The target is the ribonuclease P protein component from Betaproteobacteria.

Target sequence: MNSARISELLKTRPKTSLYWGLYSVGAQEGAKPDLGIAVAKKLAKRAVDRNRLKRMIRAMIWTAQATTLNSDVVVKLKKPVGRNTRGRLRKKEKELLRSQIQGLI

Starting minibinder sequence: SLLREKVEKFAKKPFSEKEILRKARNVVDAAGRLEGLIKGADSRPDYDEYVENYELELIMIKSLARQLPGDKKIKKSADYMERKHKKYKAQ

Co-folded model of the target and the binder:
Amino acid sequence: MNSARISELLKTRPKTSLYWGLYSVGAQEGAKPDLGIAVAKKLAKRAVDRNRLKRMIRAMIWTAQATTLNSDVVVKLKKPVGRNTRGRLRKKEKELLRSQIQGLI
Amino acid sequence: SLLREKVEKFAKKPFSEKEILRKARNVVDAAGRLEGLIKGADSRPDYDEYVENYELELIMIKSLARQLPGDKKIKKSADYMERKHKKYKAQ
């Protein structure tokens, strides 16, 4: 998803959880549903952790877009990860973050 | 999971021919992208998660193929995805 479309979606009202904003609009005419991901470096400082979150989001949202969502989606991280683990994303925290996205889709 | 429940409801739901064609395109596209994640997985839990989501796509394309049985393209996609899922599951 290009940055102009991401900015457009970020102007809409999201579904929210503690850690996530999920922004969606109807898919563009004739196009496949698209996905944008905003995981800011200041919220997830390690590149490996940002990439792990992005892969998790892709797997979940692509399936949801095929099932019940015929929409372009942006998923935005709202809060820092690794707060109690020196900035490192651990398995238990990742599962919490996953369950919160599950609840929005 | 909630997503599996939604896919199972999808699989029971009748769709029009136009909806089937659109949904099949989206399912096949999502499955192809999931293959990229499966091939690049760097841990067993991640690999298993991606293969589980691939199974959800397979459930959906099989349902769409049953609803439009004369469509050779959807049937071919369902057969391909079933072969790939069996391969990934066996690893």

All structures and binding effects described here are computed predictions, and none has been measured.

## Mutant 1

R33L/N53G is predicted to bind far worse than the starting design, which remains the parent. In the parent, binder Arg33 on helix 2 lies against target Trp62, and binder Asn53 on helix 3 hydrogen-bonds to the backbone of target Ala59. The mutant has no reliably modelled binding position. Leucine may cover the indole ring less well than arginine, while glycine removes a hydrogen-bonding side chain and tends to loosen helices.

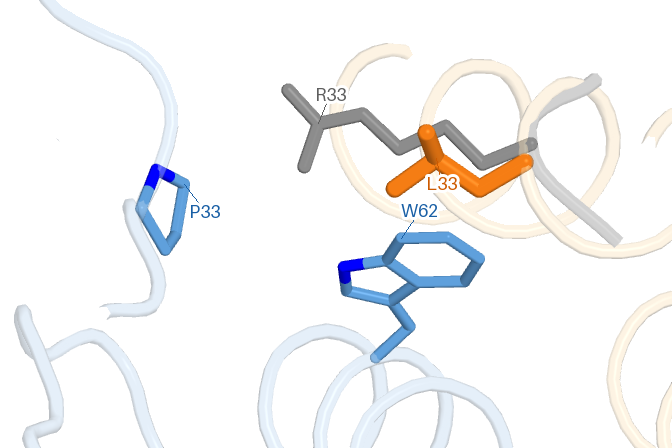
R33L, overlaid on the parent's pose near target Pro33 and Trp62, with the old side chain gray, the new one orange and target residues blue. The close-ups each come from a single predicted structure, whose polar contacts are dashed; the discussion ignores those that don't recur across predictions.

## Mutant 2

Predicted affinity decreases sharply with L3Y/N53K. Binder Leu3 on helix 1 normally nestles against target Thr63 and Ala64, and the Asn53 amide that bonds to the target backbone is again replaced. The mutant cannot be placed with confidence, so its contacts are unknown. Both new side chains are larger and might crowd this stretch of small target residues.

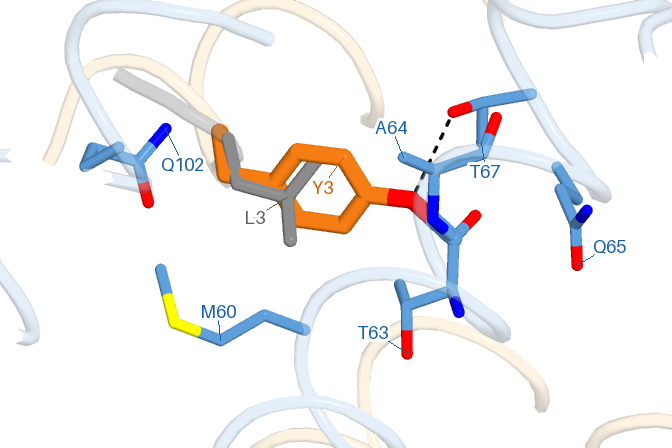
L3Y with target Met60, Thr63, Ala64 and Thr67.

## Mutant 3

R22L/L34A is expected to hurt binding. On binder helix 2, Leu22 cannot make the hydrogen bond that Arg22 forms with target Asn70, and Ala34 falls short of target Ala59, which Leu34 reaches. Binder Ala30 also loses target Trp62, although binder Lys6 gains packing against target Ile105. Thinner hydrophobic packing along helix 2 is a plausible cause.

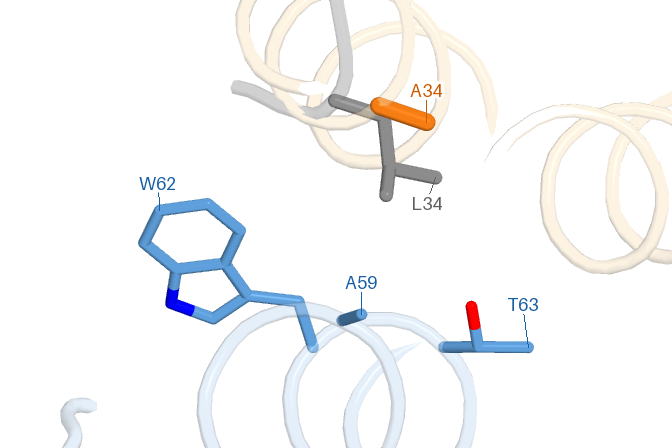
L34A with target Ala59, Trp62 and Thr63.

## Mutant 4

L3I/N26T/R33M/L56R is predicted to impair binding severely. In the parent, binder Leu3 and Leu56 both rest on target Thr63, and binder Arg33 covers target Trp62, while binder Asn26 only grazes the target. No dependable complex emerges for the mutant. Putting a charged arginine at a packing position could be costly, but its effect cannot be separated from the other substitutions.

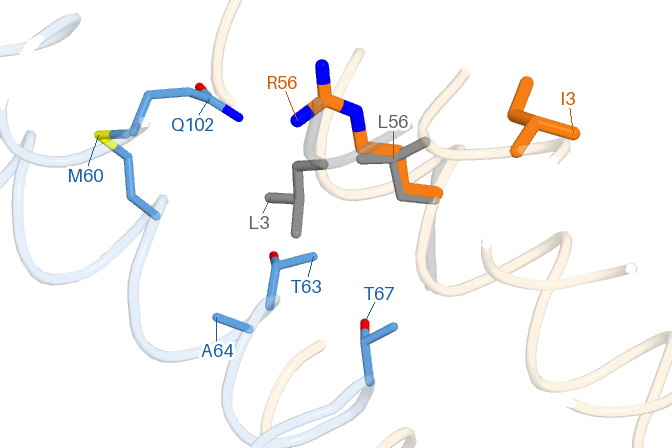
L3I and L56R, overlaid on the parent's pose near target Met60, Thr63, Ala64 and Thr67.

## Mutant 5

With R22L/P45D, predicted affinity increases, and this mutant becomes the parent. Binder Pro45 on helix 3 makes no lasting target contact, whereas Asp45 forms a salt bridge with target Lys91. Nearby, binder Asp46 and Glu49 gain salt bridges to target Arg52 and Lys94, respectively, and binder Asn53 settles against target Ala59. Binder Leu22 again gives up target Asn70. The gains suggest that an acidic helix 3 suits this basic patch, although P45D is not tested alone.

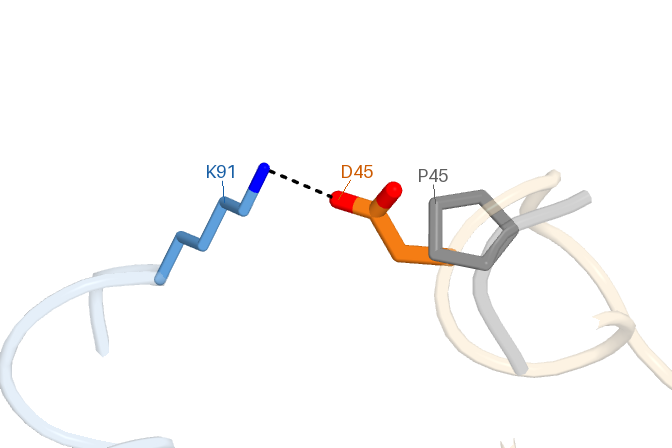
P45D with target Lys91.

## Mutant 6

Predicted affinity is much lower for K18E/R33K/D45L/E57Y. Binder Leu45 still touches target Lys91 but cannot pair with its charge, and Glu18 loses a faint contact with target Glu29. Binder Lys33 stays on target Trp62, yet its helix 2 neighbours Ala30 and Leu34 lose their packing. Binder Tyr57 keeps the glutamate's contacts with target Thr63 and adds a hydrogen bond to that residue's backbone, apparently too little to offset the losses.

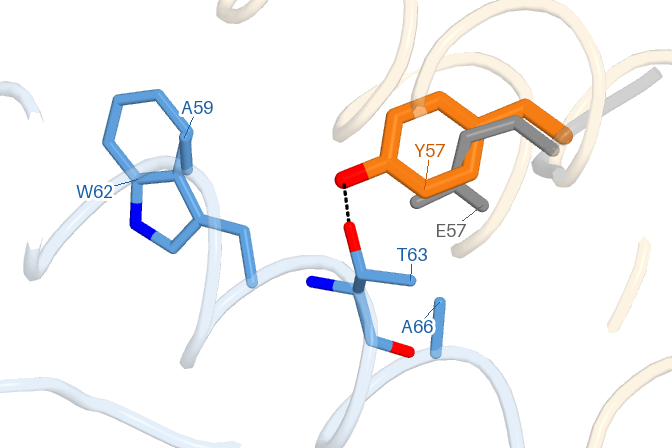
E57Y with target Ala59, Trp62, Thr63 and Ala66.

## Mutant 7

R33F/E49Y is expected to hurt greatly. It replaces binder Arg33, which lies on target Trp62, and binder Glu49, which pairs with target Lys94. Phenylalanine could in principle stack on tryptophan, but the modelled complex is too uncertain to show whether it does. Tyrosine cannot supply the negative charge that the salt bridge needs.

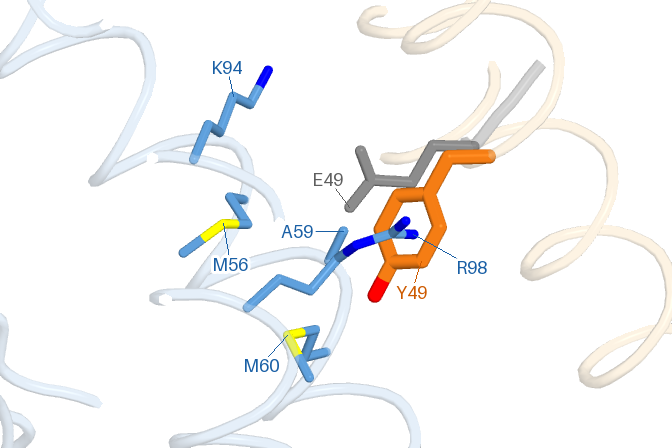
E49Y with target Met56, Lys94 and Arg98.

## Mutant 8

S1L/L2Y/R33V/D46W is predicted to bind much worse. The parent's Ser1 and Leu2 sit by target Gln102, its Arg33 meets target Trp62, and its Asp46 bridges target Arg52 and Lys94. The mutant finds no convincing placement. Valine is short and a poor helix former, and tryptophan puts neutral bulk between positive charges, so either could contribute.

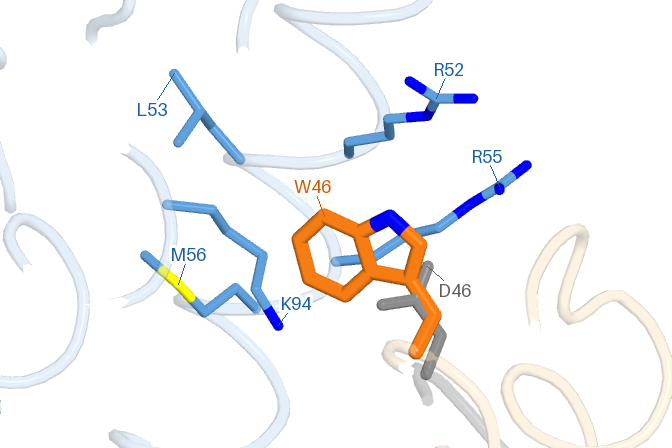
D46W with target Arg52, Arg55, Met56 and Lys94.

## Mutant 9

S1Y/L2S leaves predicted affinity essentially unchanged, and the parent is retained. Binder Tyr1 only brushes target Gln102, as serine does, while Ser2 reduces the leucine's packing against that residue to a glancing touch. Hydrophobic contact at the binder's N-terminal tip seems to matter little.

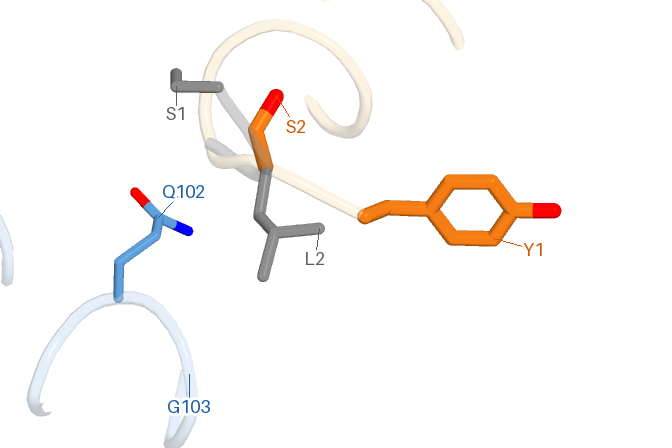
S1Y and L2S with target Gln102 and Gly103.

## Mutant 10

K18Y/D46Y brings a large decrease in predicted affinity. Binder Tyr18 loses only a marginal contact with target Glu29. Binder Tyr46 lies against target Arg52 and Lys94, but the aspartate's salt bridges to them are gone, and new packing between binder Glu49 and target Arg98 does not compensate. The likely lesson is that this patch prefers an opposite charge to an aromatic surface.

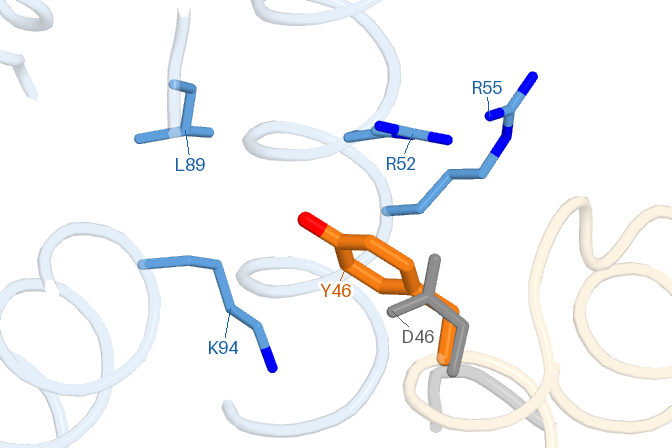
D46Y with target Arg52, Arg55, Leu89 and Lys94.

## Mutant 11

V27I/D46K/E49L/E57K is predicted to impair binding heavily. It strips helix 3 of Asp46 and Glu49, which pair with the target's basic patch, and of Glu57, which hydrogen-bonds to target Thr63. Binder Val27 only skims target Ala66 in the parent. The mutant's position is unresolved, but repulsion between binder Lys46 and target Arg52 and Lys94 is a reasonable suspect.

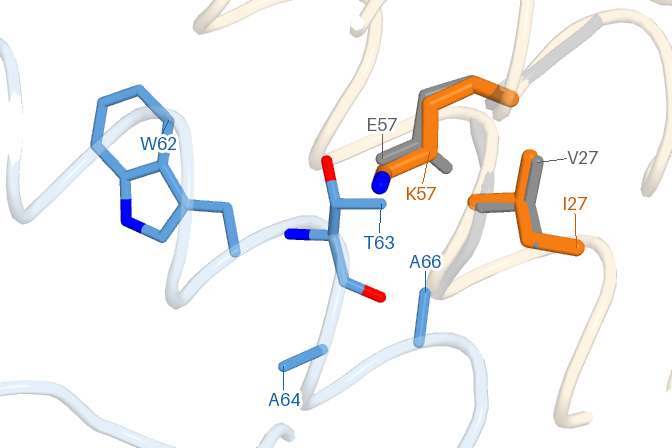
E57K and V27I, overlaid on the parent's pose near target Trp62, Thr63, Ala64 and Ala66.

## Mutant 12

For K6Y/M60Q, predicted affinity is far lower. The parent's Lys6 on helix 1 lies along the target's C-terminal Ile105 and hydrogen-bonds to its backbone, while binder Met60 on helix 3 covers target Ala66 and Thr67. The mutant yields no trustworthy complex. Tyrosine may fit the chain end less well than a flexible, positive lysine, and glutamine may be too polar to replace methionine.

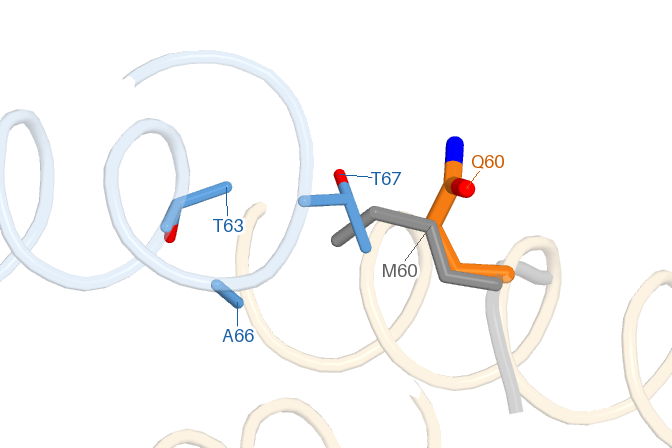
M60Q with target Thr63, Ala66 and Thr67.

## Mutant 13

V7W/R25D/L34M/N53T is predicted to bind worse. Binder Trp7 turns the valine's light contacts into packing on target Thr63 and a hydrogen bond to target Thr67. Binder Asp25 pairs with target Lys32, and Met34 keeps target Ala59. However, binder positions 25 and 53 lose their hydrogen bonds to the backbones of target Gly30 and Ala59, and binder Leu3 shifts from target Thr63 and Ala64 to Gln102. The bulky tryptophan may win its contacts by displacing more useful ones.

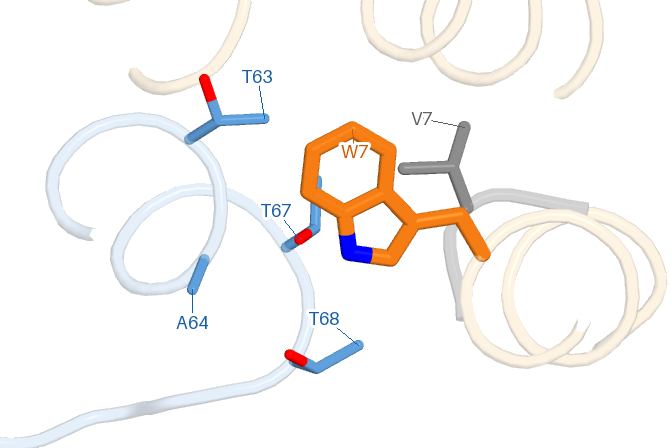
V7W with target Thr63, Ala64, Thr67 and Thr68.

## Mutant 14

Predicted affinity decreases steeply with D42Q/D45W/D46W/E49Q. The replaced binder acids form salt bridges with target Arg52, Arg55, Lys91 and Lys94. Their successors still reach the target: Gln42 and Gln49 hydrogen-bond to target Arg52 and Arg98, respectively, Trp45 meets target Glu95, and Trp46 rests on target Met56 and Lys94. Contact persists while charge pairing disappears, which points to electrostatics as this region's main contribution.

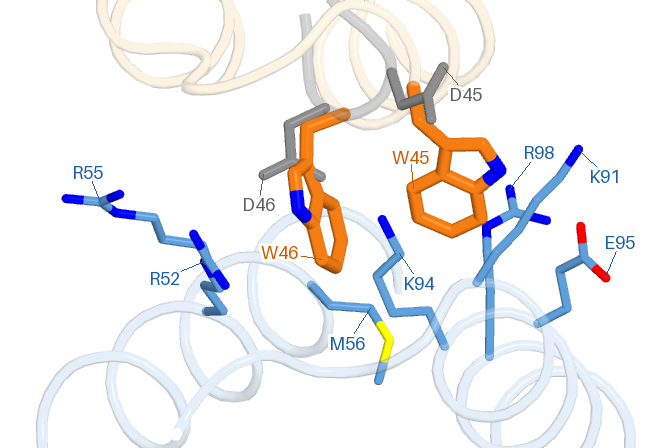
D45W and D46W with target Arg52, Met56, Lys91, Lys94 and Glu95.

## Mutant 15

F10E/Y50M is expected to help, and both substitutions pass into the new parent. On helix 1, binder Glu10 contacts target Thr68, where Phe10 contacts target Thr67. On helix 3, Met50 touches target Arg55 and Ala59 more lightly than tyrosine does.

Elsewhere, binder Leu3 gains target Ile105, binder Asn26 gains target Ala66, and binder Lys23 hydrogen-bonds to the backbone of target Thr67. Binder Asp46, Asn53 and Glu57 lose polar links to target Arg52, Ala59 and Thr63, respectively. The binder may be reseating, but these mixed changes do not clearly explain the gain.

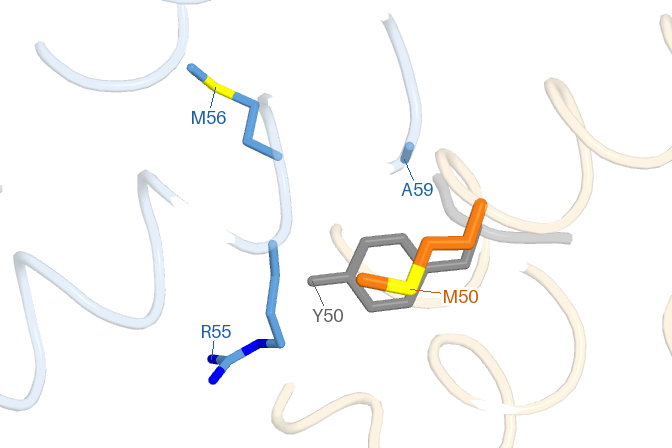
Y50M with target Arg55, Met56 and Ala59.

## Mutant 16

K23T/V27K is predicted to bind far worse than its parent. On helix 2, binder Thr23 loses the lysine's hydrogen bond to the backbone of target Thr67. Binder Lys27 keeps the valine's contact with target Ala66 and makes its own hydrogen bond to target Thr67, but binder Leu3 and Ala30 lose target Ile105 and Trp62. A long, charged side chain at position 27 may disturb the fit around it.

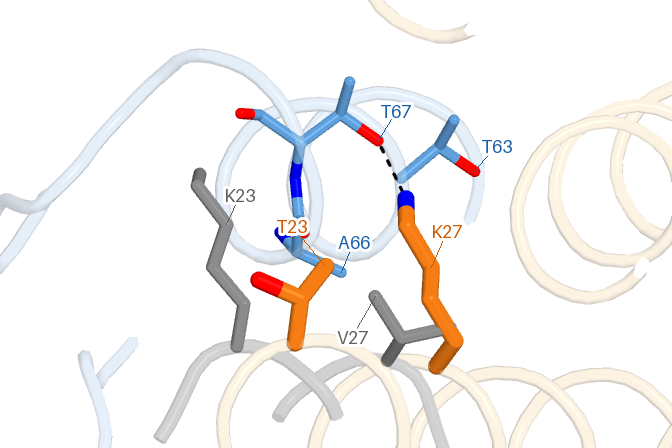
K23T and V27K with target Thr63, Ala66 and Thr67.

## Mutant 17

L3F/V7G/L34Y/E49M is expected to hurt badly. The parent's Leu3, Val7 and Leu34 fit against the target helix bearing Ala59, Thr63 and Thr67, and its Glu49 now pairs with target Arg98. No credible binding arrangement is found for the mutant. Oversized aromatics, a helix-weakening glycine and a missing charge are all possible causes.

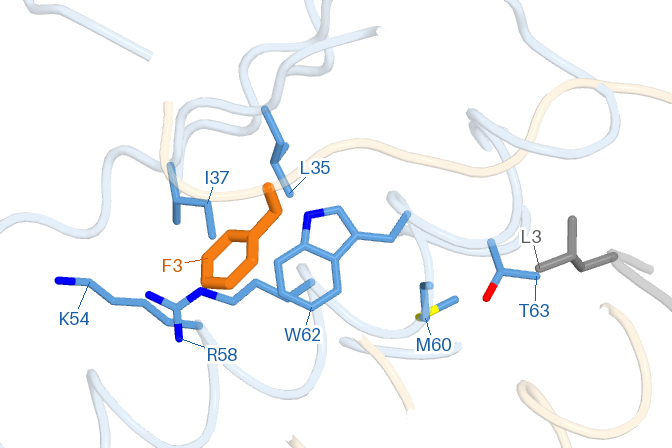
L3F, overlaid on the parent's pose, with target residues including Met60, Trp62 and Thr63.

## Mutant 18

S1N/L22R/V27T/E57L is predicted to improve binding and is carried forward. Binder Asn1 turns a faint contact with target Gln102 into a hydrogen bond, and the restored Arg22 reaches target Asn70, which Leu22 does not. Binder Thr27 touches target Ala66 more lightly than valine. Binder Leu57 keeps the glutamate's packing on target Thr63, perhaps at a lower desolvation cost, while binder Asn53 loses a hydrogen bond to that threonine. No single substitution can be credited.

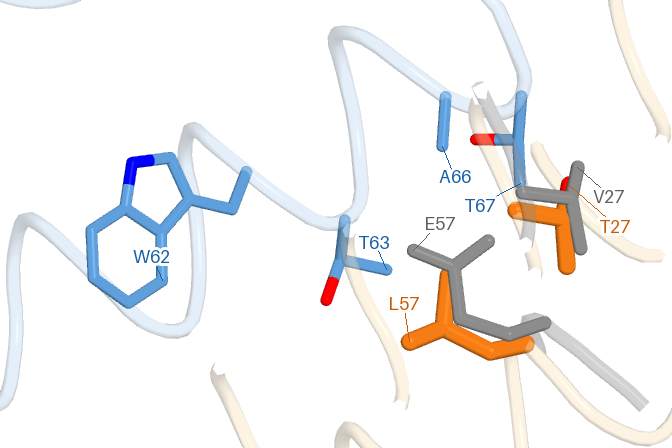
E57L and V27T with target Trp62, Thr63, Ala66 and Thr67.

## The design and its interface

Mutant 18 is the best design overall, with far higher predicted affinity than the start and a confidently modelled interface. Its net substitutions are S1N/F10E/V27T/P45D/Y50M/E57L.

Final sequence: NLLREKVEKEAKKPFSEKEILRKARNTVDAAGRLEGLIKGADSRDDYDEMVENYELLLIMIKSLARQLPGDKKIKKSADYMERKHKKYKAQ

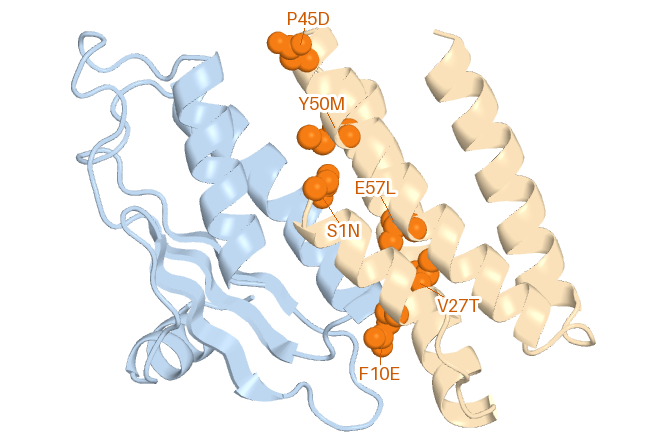
The final complex, with the target pale blue, the binder pale orange and side chains that differ from the start as orange spheres.

The predictions favor acidic side chains at binder positions 42, 45, 46 and 49, facing target Arg52, Arg55, Lys91, Lys94 and Arg98. Every mutant that removes any of these acids is predicted to bind far worse, even when the replacement keeps contact.

Along the target helix from Ala59 to Thr67, they favor moderately sized nonpolar side chains: binder Leu3, Val7, Leu34, Met50, Leu56, Leu57 and Met60, alongside the unvaried Ala30 and Leu37. They also favor keeping binder Arg33 on target Trp62, Asn53 beside target Ala59, and a compact residue at position 27. Around the edges, binder Lys6, Lys23 and Arg25 supply hydrogen bonds to the target backbone, while positions 1 and 2 appear tolerant.

Because every mutant combines substitutions, these preferences are inferences. With that limit, the predictions argue against neutralizing or reversing the acidic cluster, placing aromatics at binder positions 3, 7, 34 or 57, introducing glycine into the interface helices, and adding positive charge at positions 27, 53, 56 or 57.